The target is a peptidase S24/S26A/S26B/S26C domain-containing protein from Candidatus Curtissbacteria: MRLLPFSRFIVHEHSMIPAYKPGDHVLTFNWSLPRVGDVVVFMQQGKSFIKRIEKVENGEVFISGDNKKESAKFSPIDQKDIIGKVIFRY

The starting binder is a 117-residue nanobody: QWQLVESGGGLVQAGGSLRLSCTASGFSLSNHHSGWYRQTAGNEREWVAFIISVGIKLYADSVKGRFTISRDNAKNTVYLQMNSLKPEDTAVYYCAAQNADTWEESWGQGTPVTVSS

Structure prediction before any mutation:
């Protein structure tokens, strides 16, 4: 057996405007290491989110939305909560 | 019958080259994500290279710069050009494809590659 490492998601949030808008479909590659600048999809409480990696430090991945109207601090996540890196927008 | 058939494996000396081919029948690779895995004795399969339906190519760090994936949609074939081969590349190489819309997966039977020192 082997699962191919791709997943498809629909963007519902506004945090990644202008790069990603509600209604966009994205394809993720699920076997990449997290790197600064990557856009990732991750899971929290059964819901998926799309954000950009700002910093990776001591196993913590600090993320933010591209929408500059947000002033929130980076919200670190565990690397294992990342589903994958966005590689294509439809 | 829908299937993937690999070819091009064999015995080669370190530093040499091989080209693997994987031809699909019964479906079109143009709307599939496809690529190559390999498996060494006693280990799980590891990914080598993928080409997604829209043509973006992905490589494992261990092969980057040495291997090249490509697809010929007219021949319904995905290729893996393997250059500068090392004994560590010895494995059974498997072709796989996934329909980009339905996510159905297909796998080949594997083609063995042996790189002698």
């Amino acid at each position: 057996m082997r699962l191919l490492p791709f997943s498809r998601f629909i963007v519902h949030e506004h945090s990644m405007i202008p790069a990603y808008k509600p209604g966009d479909h994205v394809l993720t590659f699920n076997w990449s290491l997290p790197r600064v600048g990557d856009v990732v999809v991750f899971m929290q409480q059964g819901k998926s989110f799309i954000k950009r990696i700002e910093k990776v430090e001591n196993g913590e991945v600090f993320i933010s939305g591209d929408n500059k109207k947000e002033s929130a601090k980076f919200s670190p996540i565990d690397q294992k909560d990342i589903i994958g890196k966005v590689i294509f927008r439809y | 019958q829908w299937q993937l058939v690999e070819s091009g494996g064999g015995l080669v000396q370190a530093g040499g080259s091989l080209r693997l081919s994987c031809t699909a029948s019964g479906f079109s690779l143009s709307n599939h994500h496809s690529g190559w895995y390999r498996q060494t004795a006693g280990n799980e399969r590891e990914w080598v290279a993928f080409i997604i339906s829209v043509g973006i190519k992905l490589y494992a760090d261990s092969v980057k710069g040495r291997f090249t994936i490509s697809r010929d949609n007219a021949k319904n074939t995905v290729y893996l050009q393997m250059n500068s081969l090392k004994p560590e590349d010895t494995a059974v190489y498997y072709c796989a494809a996934q329909n980009a819309d339905t996510w159905e997966e297909s796998w080949g039977q594997g083609t063995p590659v042996t790189v002698s020192s």

The site is largely hydrophobic. Target strand residues F6, L27, F29, I87 and F88, with nearby loop residues L3, L4, P5 and W31, meet the binder's CDRs and part of its framework. Target S7 and R8 add a polar patch against CDR3.

All structures and binding outcomes here are computed, not measured. Residues are numbered sequentially along each chain, without an antibody numbering scheme. Each mutant is built on and compared with the template, meaning the best design so far. Mutations always refer to the binder.

Q: How does V54A with Q98Y compare with the starting template?

A: It is predicted to bind better, and it becomes the template. In CDR2, A54 keeps the contact that valine makes with target F88. In CDR3, Q98 lies against target L4, whereas Y98 lies against P5. Binder I52 also gains target F88, while binder E105 loses its contacts with target L3 and L4, including a backbone hydrogen bond. Aromatic rings often sit well on proline, which may explain the gain, but this mutant cannot separate the two mutations.

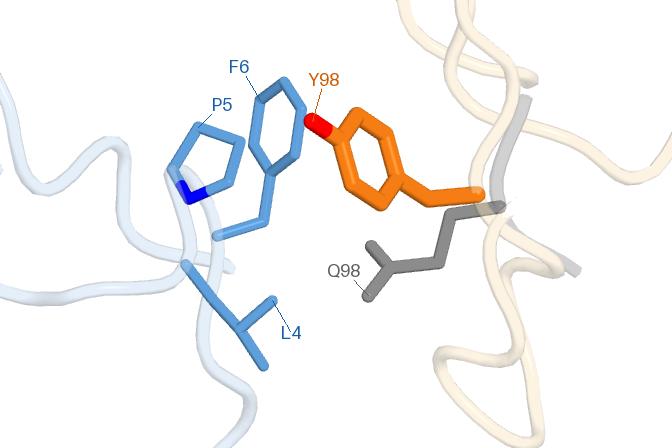
Q98Y is shown with target L4, P5 and F6, with the old side chain in gray, the new one in orange and target residues in blue. The close-ups each come from a single predicted structure, whose polar contacts are dashed; a bond that most other predictions lack is treated as absent in the text.

Q: Is the mutant with L58D and Y98F a poorer binder than the template?

A: No, it is modelled as about equivalent, and the template stays. CDR2 position 58 trades hydrophobic contact with target F6, F29 and I87 for a salt bridge to target K85. F98 keeps target P5 and adds F6. Nearby packing also shifts, with binder F50 leaving target P5 and W31 for I87. The gains and losses may simply cancel.

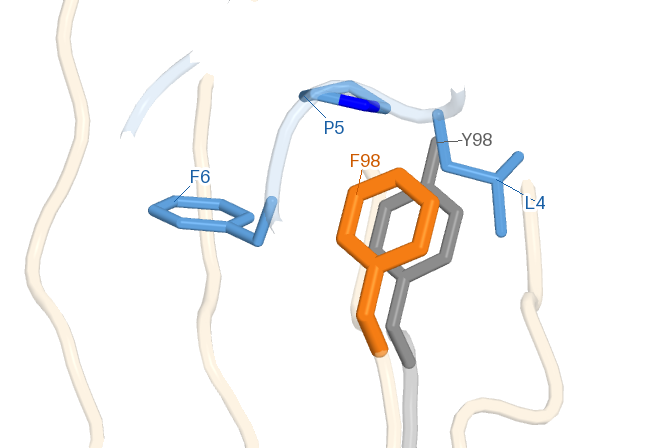
Y98F is shown with target L4, P5 and F6.

Q: Does L58I improve or worsen binding to the target?

A: It improves predicted binding and is carried forward. Leucine touches target F6, F29 and I87, while isoleucine touches only F29, and binder I56 loses target F88. These losses do not explain the improvement. One possibility is that isoleucine, which branches closer to the backbone, better suits the local conformation.

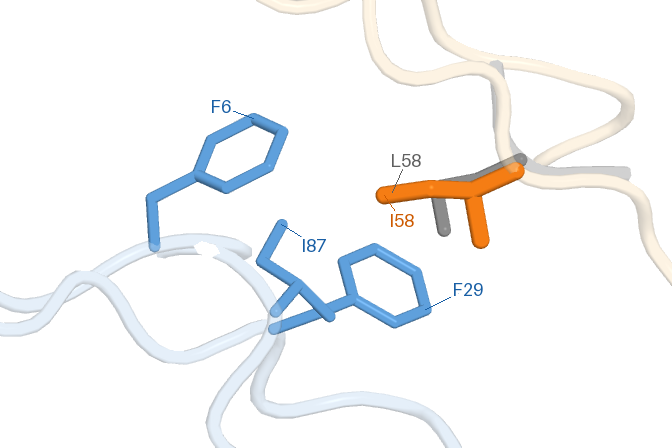
L58I is shown with target F6, F29 and I87.

Q: How does S34T look for binding?

A: Unremarkable, with computed binding about unchanged, so the template keeps S34. Neither serine nor threonine at this CDR1 position makes lasting contact with the target, which probably explains why an extra methyl group matters little.

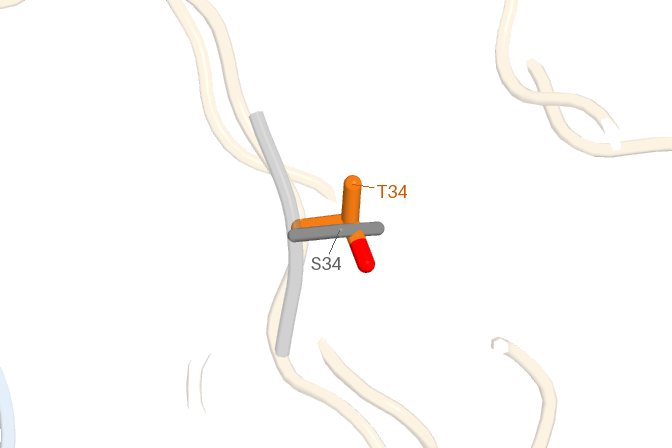
S34T is shown with no target residue close enough to draw.

Q: How does I52T affect this binder compared with the template?

A: It is expected to fall far below the template and is dropped. I52 in CDR2 nestles among target F6, L27, I87 and F88. The mutant cannot be placed reliably on the target, so its contacts are unknown. Threonine keeps the branched shape but is smaller and carries a hydroxyl, probably a poor match for such nonpolar surroundings.

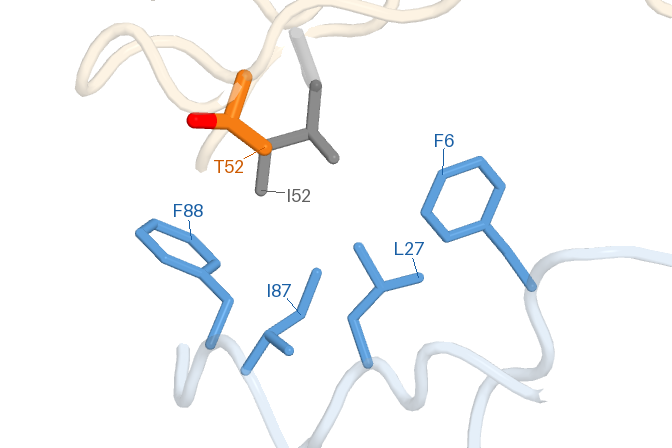
I52T is shown with target F6, L27, I87 and F88.

Q: Does N99D with E105T make a poorer binder than the template?

A: No, it makes a better predicted binder, and both CDR3 mutations join the template. Position 99 has no persistent target contact as either asparagine or aspartate. E105 has none in the outgoing template, and T105 only grazes target L4. The contacts say little about the gain. Moving a negative charge along the loop might favor its bound shape, but neither mutation can be credited alone.

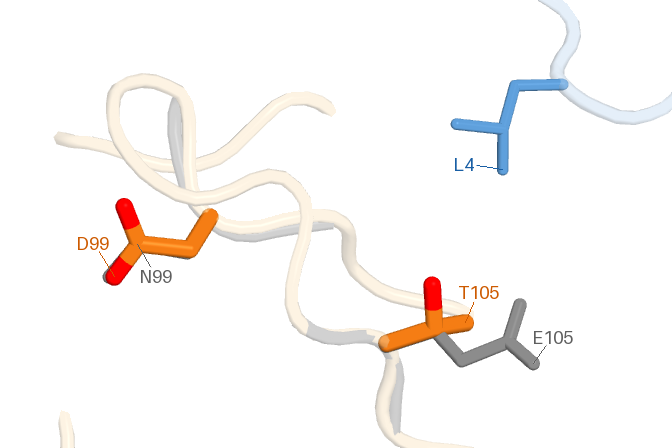
E105T and N99D are shown with target L4.

Q: Can you tell whether I58V with Y98N improves or worsens binding?

A: It greatly worsens predicted binding, and the template stays. Binder I58 rests on target F29, and Y98 now covers both target L4 and P5. No dependable bound arrangement emerges for the mutant. Both replacements are smaller, and asparagine has no ring, so hydrophobic contact may be lost at either position or both.

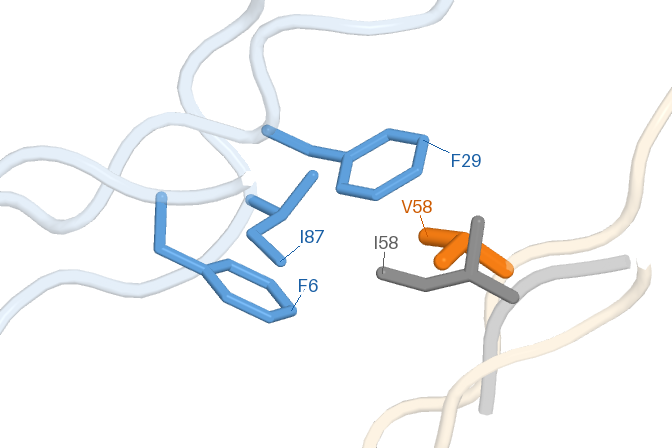
I58V is shown with target F6, F29 and I87.

Q: How does I52Q look for binding?

A: Very poor: modelled binding deteriorates sharply, and I52 stays. The mutant's position on the target is uncertain. Glutamine is long enough to reach toward target F6, L27, I87 and F88, which isoleucine contacts, but it ends in a polar amide. Together with I52T, this suggests that the cluster needs a well-fitting nonpolar partner.

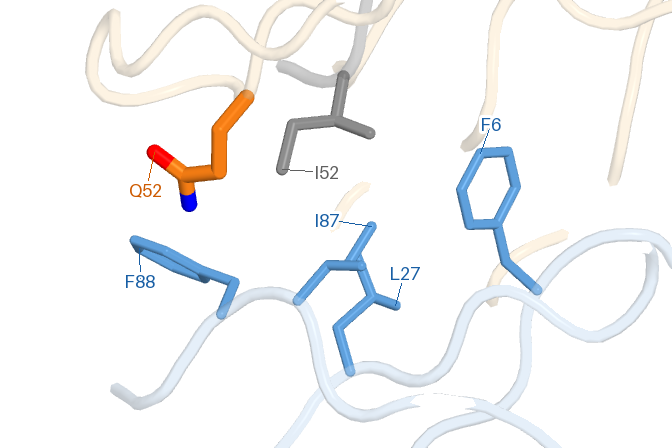
I52Q is shown with target F6, L27, I87 and F88.

Q: How does H33W with W103S compare with the template?

A: It is predicted to underperform by a wide margin and is set aside. In the template, H33 of CDR1 touches target F6, and W103 of CDR3 spreads across target L4, F6, S7 and R8. The mutant yields no trustworthy complex. Serine probably cannot replace that broad ring surface, and tryptophan at 33 may crowd the site, but their separate effects are unknown.

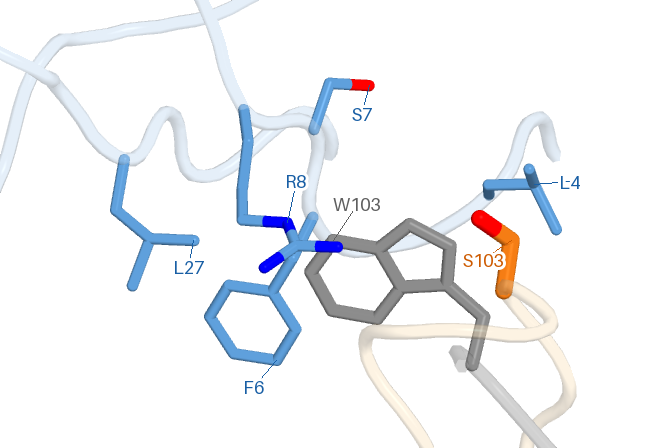
W103S is shown with target L4, F6, S7, R8 and L27.

Q: Is the mutant with A54F and I58M a poorer binder than the template?

A: Yes, it is computed to be far poorer, and neither mutation is kept. Binder A54 sits against target F88, and I58 against target F29, but the replacements cannot be located with confidence. Both are hydrophobic, so shape is a likelier problem than polarity. Phenylalanine may be too bulky at 54, or methionine too flexible at 58.

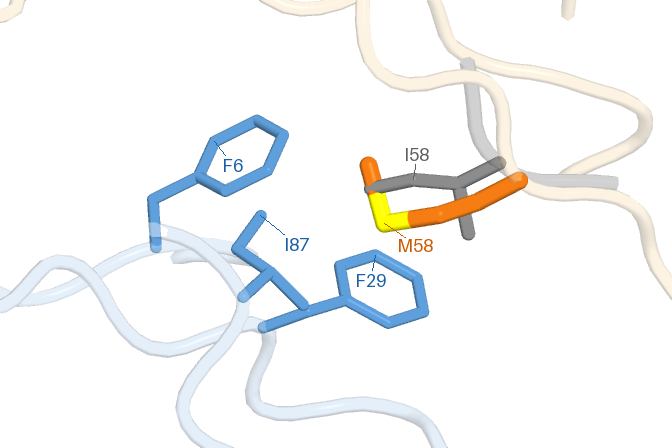
I58M is shown with target F6, F29 and I87.

Q: Does H33V improve or worsen binding to the target?

A: It worsens predicted binding severely, so H33 stays. Valine still touches target F6, but the surroundings change. Binder F50 loses target W31, binder I52 loses target F88, and binder Y98 loses target L4, while binder W103 gains target L27. The flat histidine ring may help set the fit of the whole interface in a way that valine cannot.

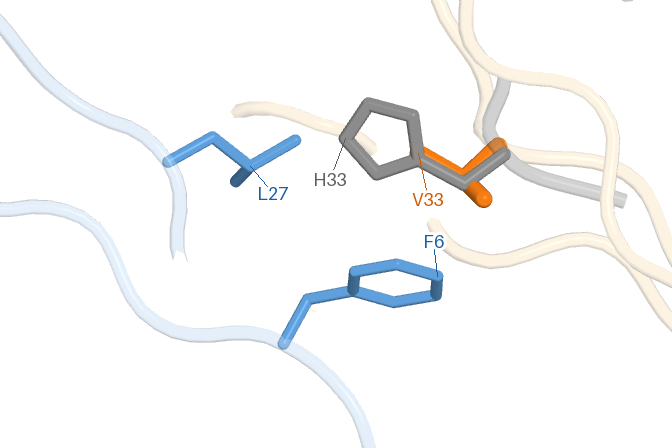
H33V is shown with target F6 and L27.

Q: How does A54V with Y98Q look for binding?

A: Poor, with a large drop in expected binding, and the template stands. This mutant restores the starting residues where A54 meets target F88 and Y98 meets target L4 and P5. It has no reliable bound structure to inspect. The result agrees with the first mutant: the A54 and Y98 pair remains favored after the intervening changes.

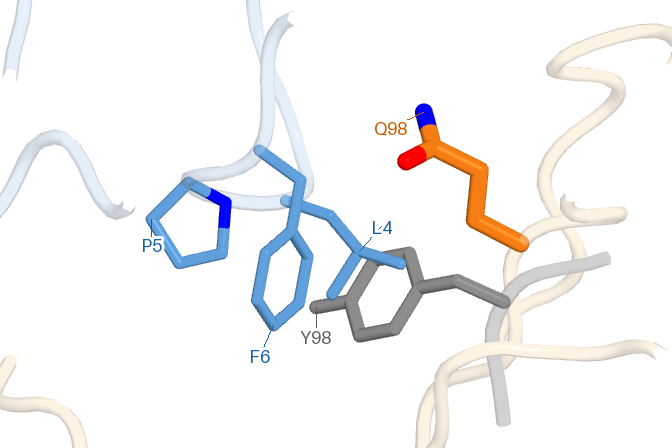
Y98Q is shown with target L4, P5 and F6.

Q: How does F50R with A100G affect this binder compared with the template?

A: It is predicted to do far worse and is discarded. F50 in CDR2 lies among target P5, F6, F29 and W31, while the backbone of A100 in CDR3 hydrogen-bonds to target R8. How the mutant would sit is unresolved. Arginine would bring a charge into an aromatic patch, and glycine could keep the backbone bond but loosen the loop. Either might contribute.

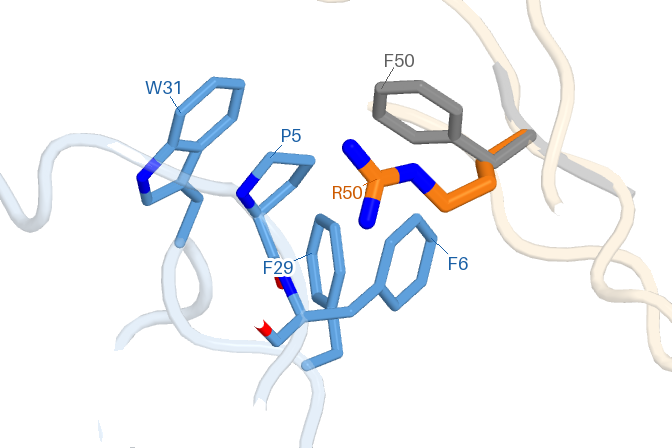
F50R is shown with target P5, F6, F29 and W31, with the mutant overlaid on the template's pose.

Q: Is the mutant with A54V and I58L a poorer binder than the template?

A: Yes, it is modelled as poorer, and A54 and I58 stay. Valine preserves the contact with target F88, and leucine reaches target F6 and I87 as well as F29, but binder I52 loses target F88. That contact appears when V54A is introduced in the first mutant, so a small residue at 54 may leave room for I52, although neither mutant isolates the effect.

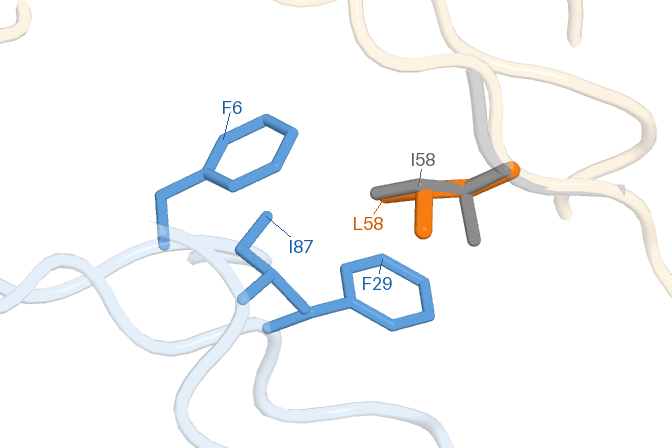
I58L is shown with target F6, F29 and I87.

Q: Can you tell whether I58L with Y98Q improves or worsens binding?

A: It makes computed binding much worse, and the template is unchanged. L58 again adds target F6 and I87. Q98 keeps target P5, loses L4, and both touches F6 and hydrogen-bonds to its backbone. Added contacts evidently need not mean a better prediction. The previous mutant shares I58L and suffers less, which suggests that losing the ring at 98 costs more than enlarging A54 to valine.

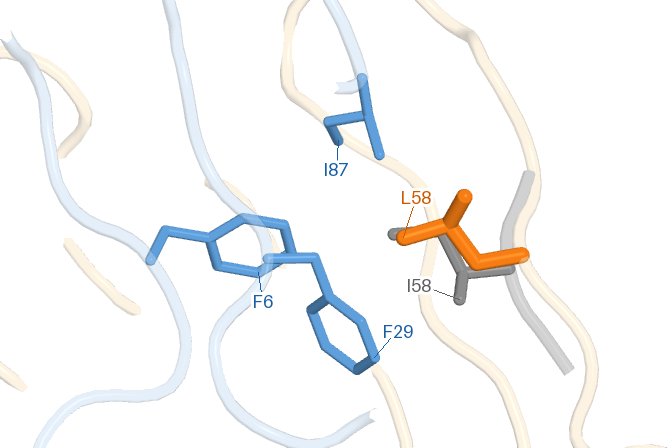
I58L is shown beside target F6, F29 and I87.

Q: How does F50Y look for binding?

A: Very poor: predicted binding falls steeply, and F50 stays. Tyrosine keeps the contacts with target F6 and F29 but loses P5 and W31. The only chemical difference is a hydroxyl, which probably lacks room or a hydrogen-bond partner here and displaces the ring.

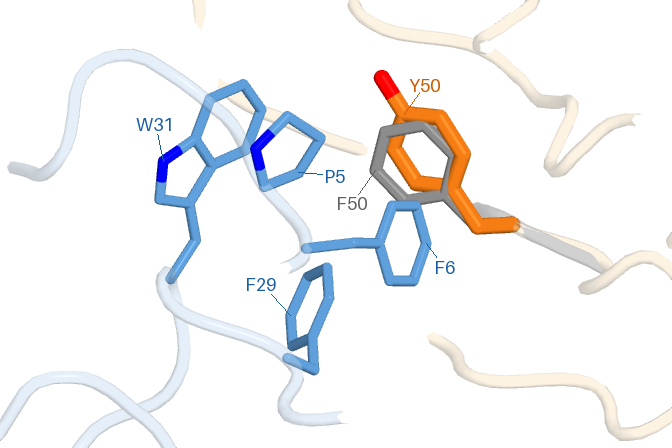
F50Y is shown with target P5, F6, F29 and W31.

Q: How does H33T with F50K compare with the template?

A: It is expected to bind far less well and is not kept. The mutations remove the H33 ring from target F6 and the F50 ring from target P5, F6, F29 and W31, and no convincing complex results. Burying a charged lysine is probably costly, but both positions are sensitive to single mutations, so the loss cannot be assigned to one.

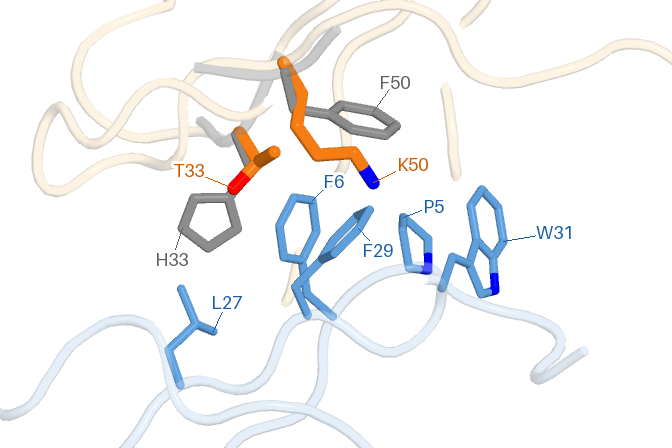
F50K and H33T are shown with target P5, F6, L27, F29 and W31, with the mutant overlaid on the template's pose.

The best design overall carries V54A, L58I, Q98Y, N99D and E105T: QWQLVESGGGLVQAGGSLRLSCTASGFSLSNHHSGWYRQTAGNEREWVAFIISAGIKIYADSVKGRFTISRDNAKNTVYLQMNSLKPEDTAVYYCAAYDADTWETSWGQGTPVTVSS

It is predicted to bind far better than the starting nanobody, with moderate confidence in the modelled interface.

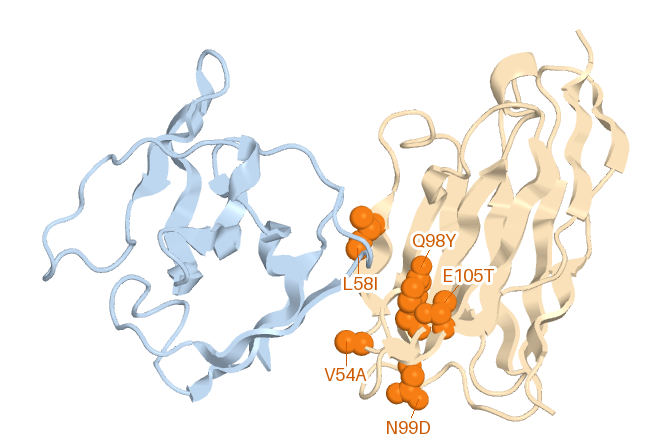
The final complex is shown with the target in pale blue, the binder in pale orange and the side chains that differ from the start as orange spheres.

Against this target, the predictions favor a closely fitted, mostly nonpolar surface around target F6. At its center, the binder needs an unsubstituted aromatic ring, F50, against target P5, F6, F29 and W31, and a branched hydrocarbon, I52, against target F6, L27, I87 and F88. Histidine is preferred at binder position 33 and isoleucine at 58. A small A54 beside target F88, together with an aromatic residue at 98 over target L4 and P5, is also favored.

Around this center, binder W103 covers target L4, F6, S7 and R8, though it is never changed alone. Binder framework residues Y37 and W47 meet target W31. The backbones of binder A100 and D101 hydrogen-bond to target R8, and binder D61 forms a salt bridge with target R35, which also has the like charge of binder K64 nearby. Binder D99 and T105 help as a pair despite little direct contact.

The predictions argue against polar or charged side chains at 50 and 52, even a single added hydroxyl, and against giving up the rings at 33 and 98 and probably 103. They favor a good fit at these positions over simply touching more of the target.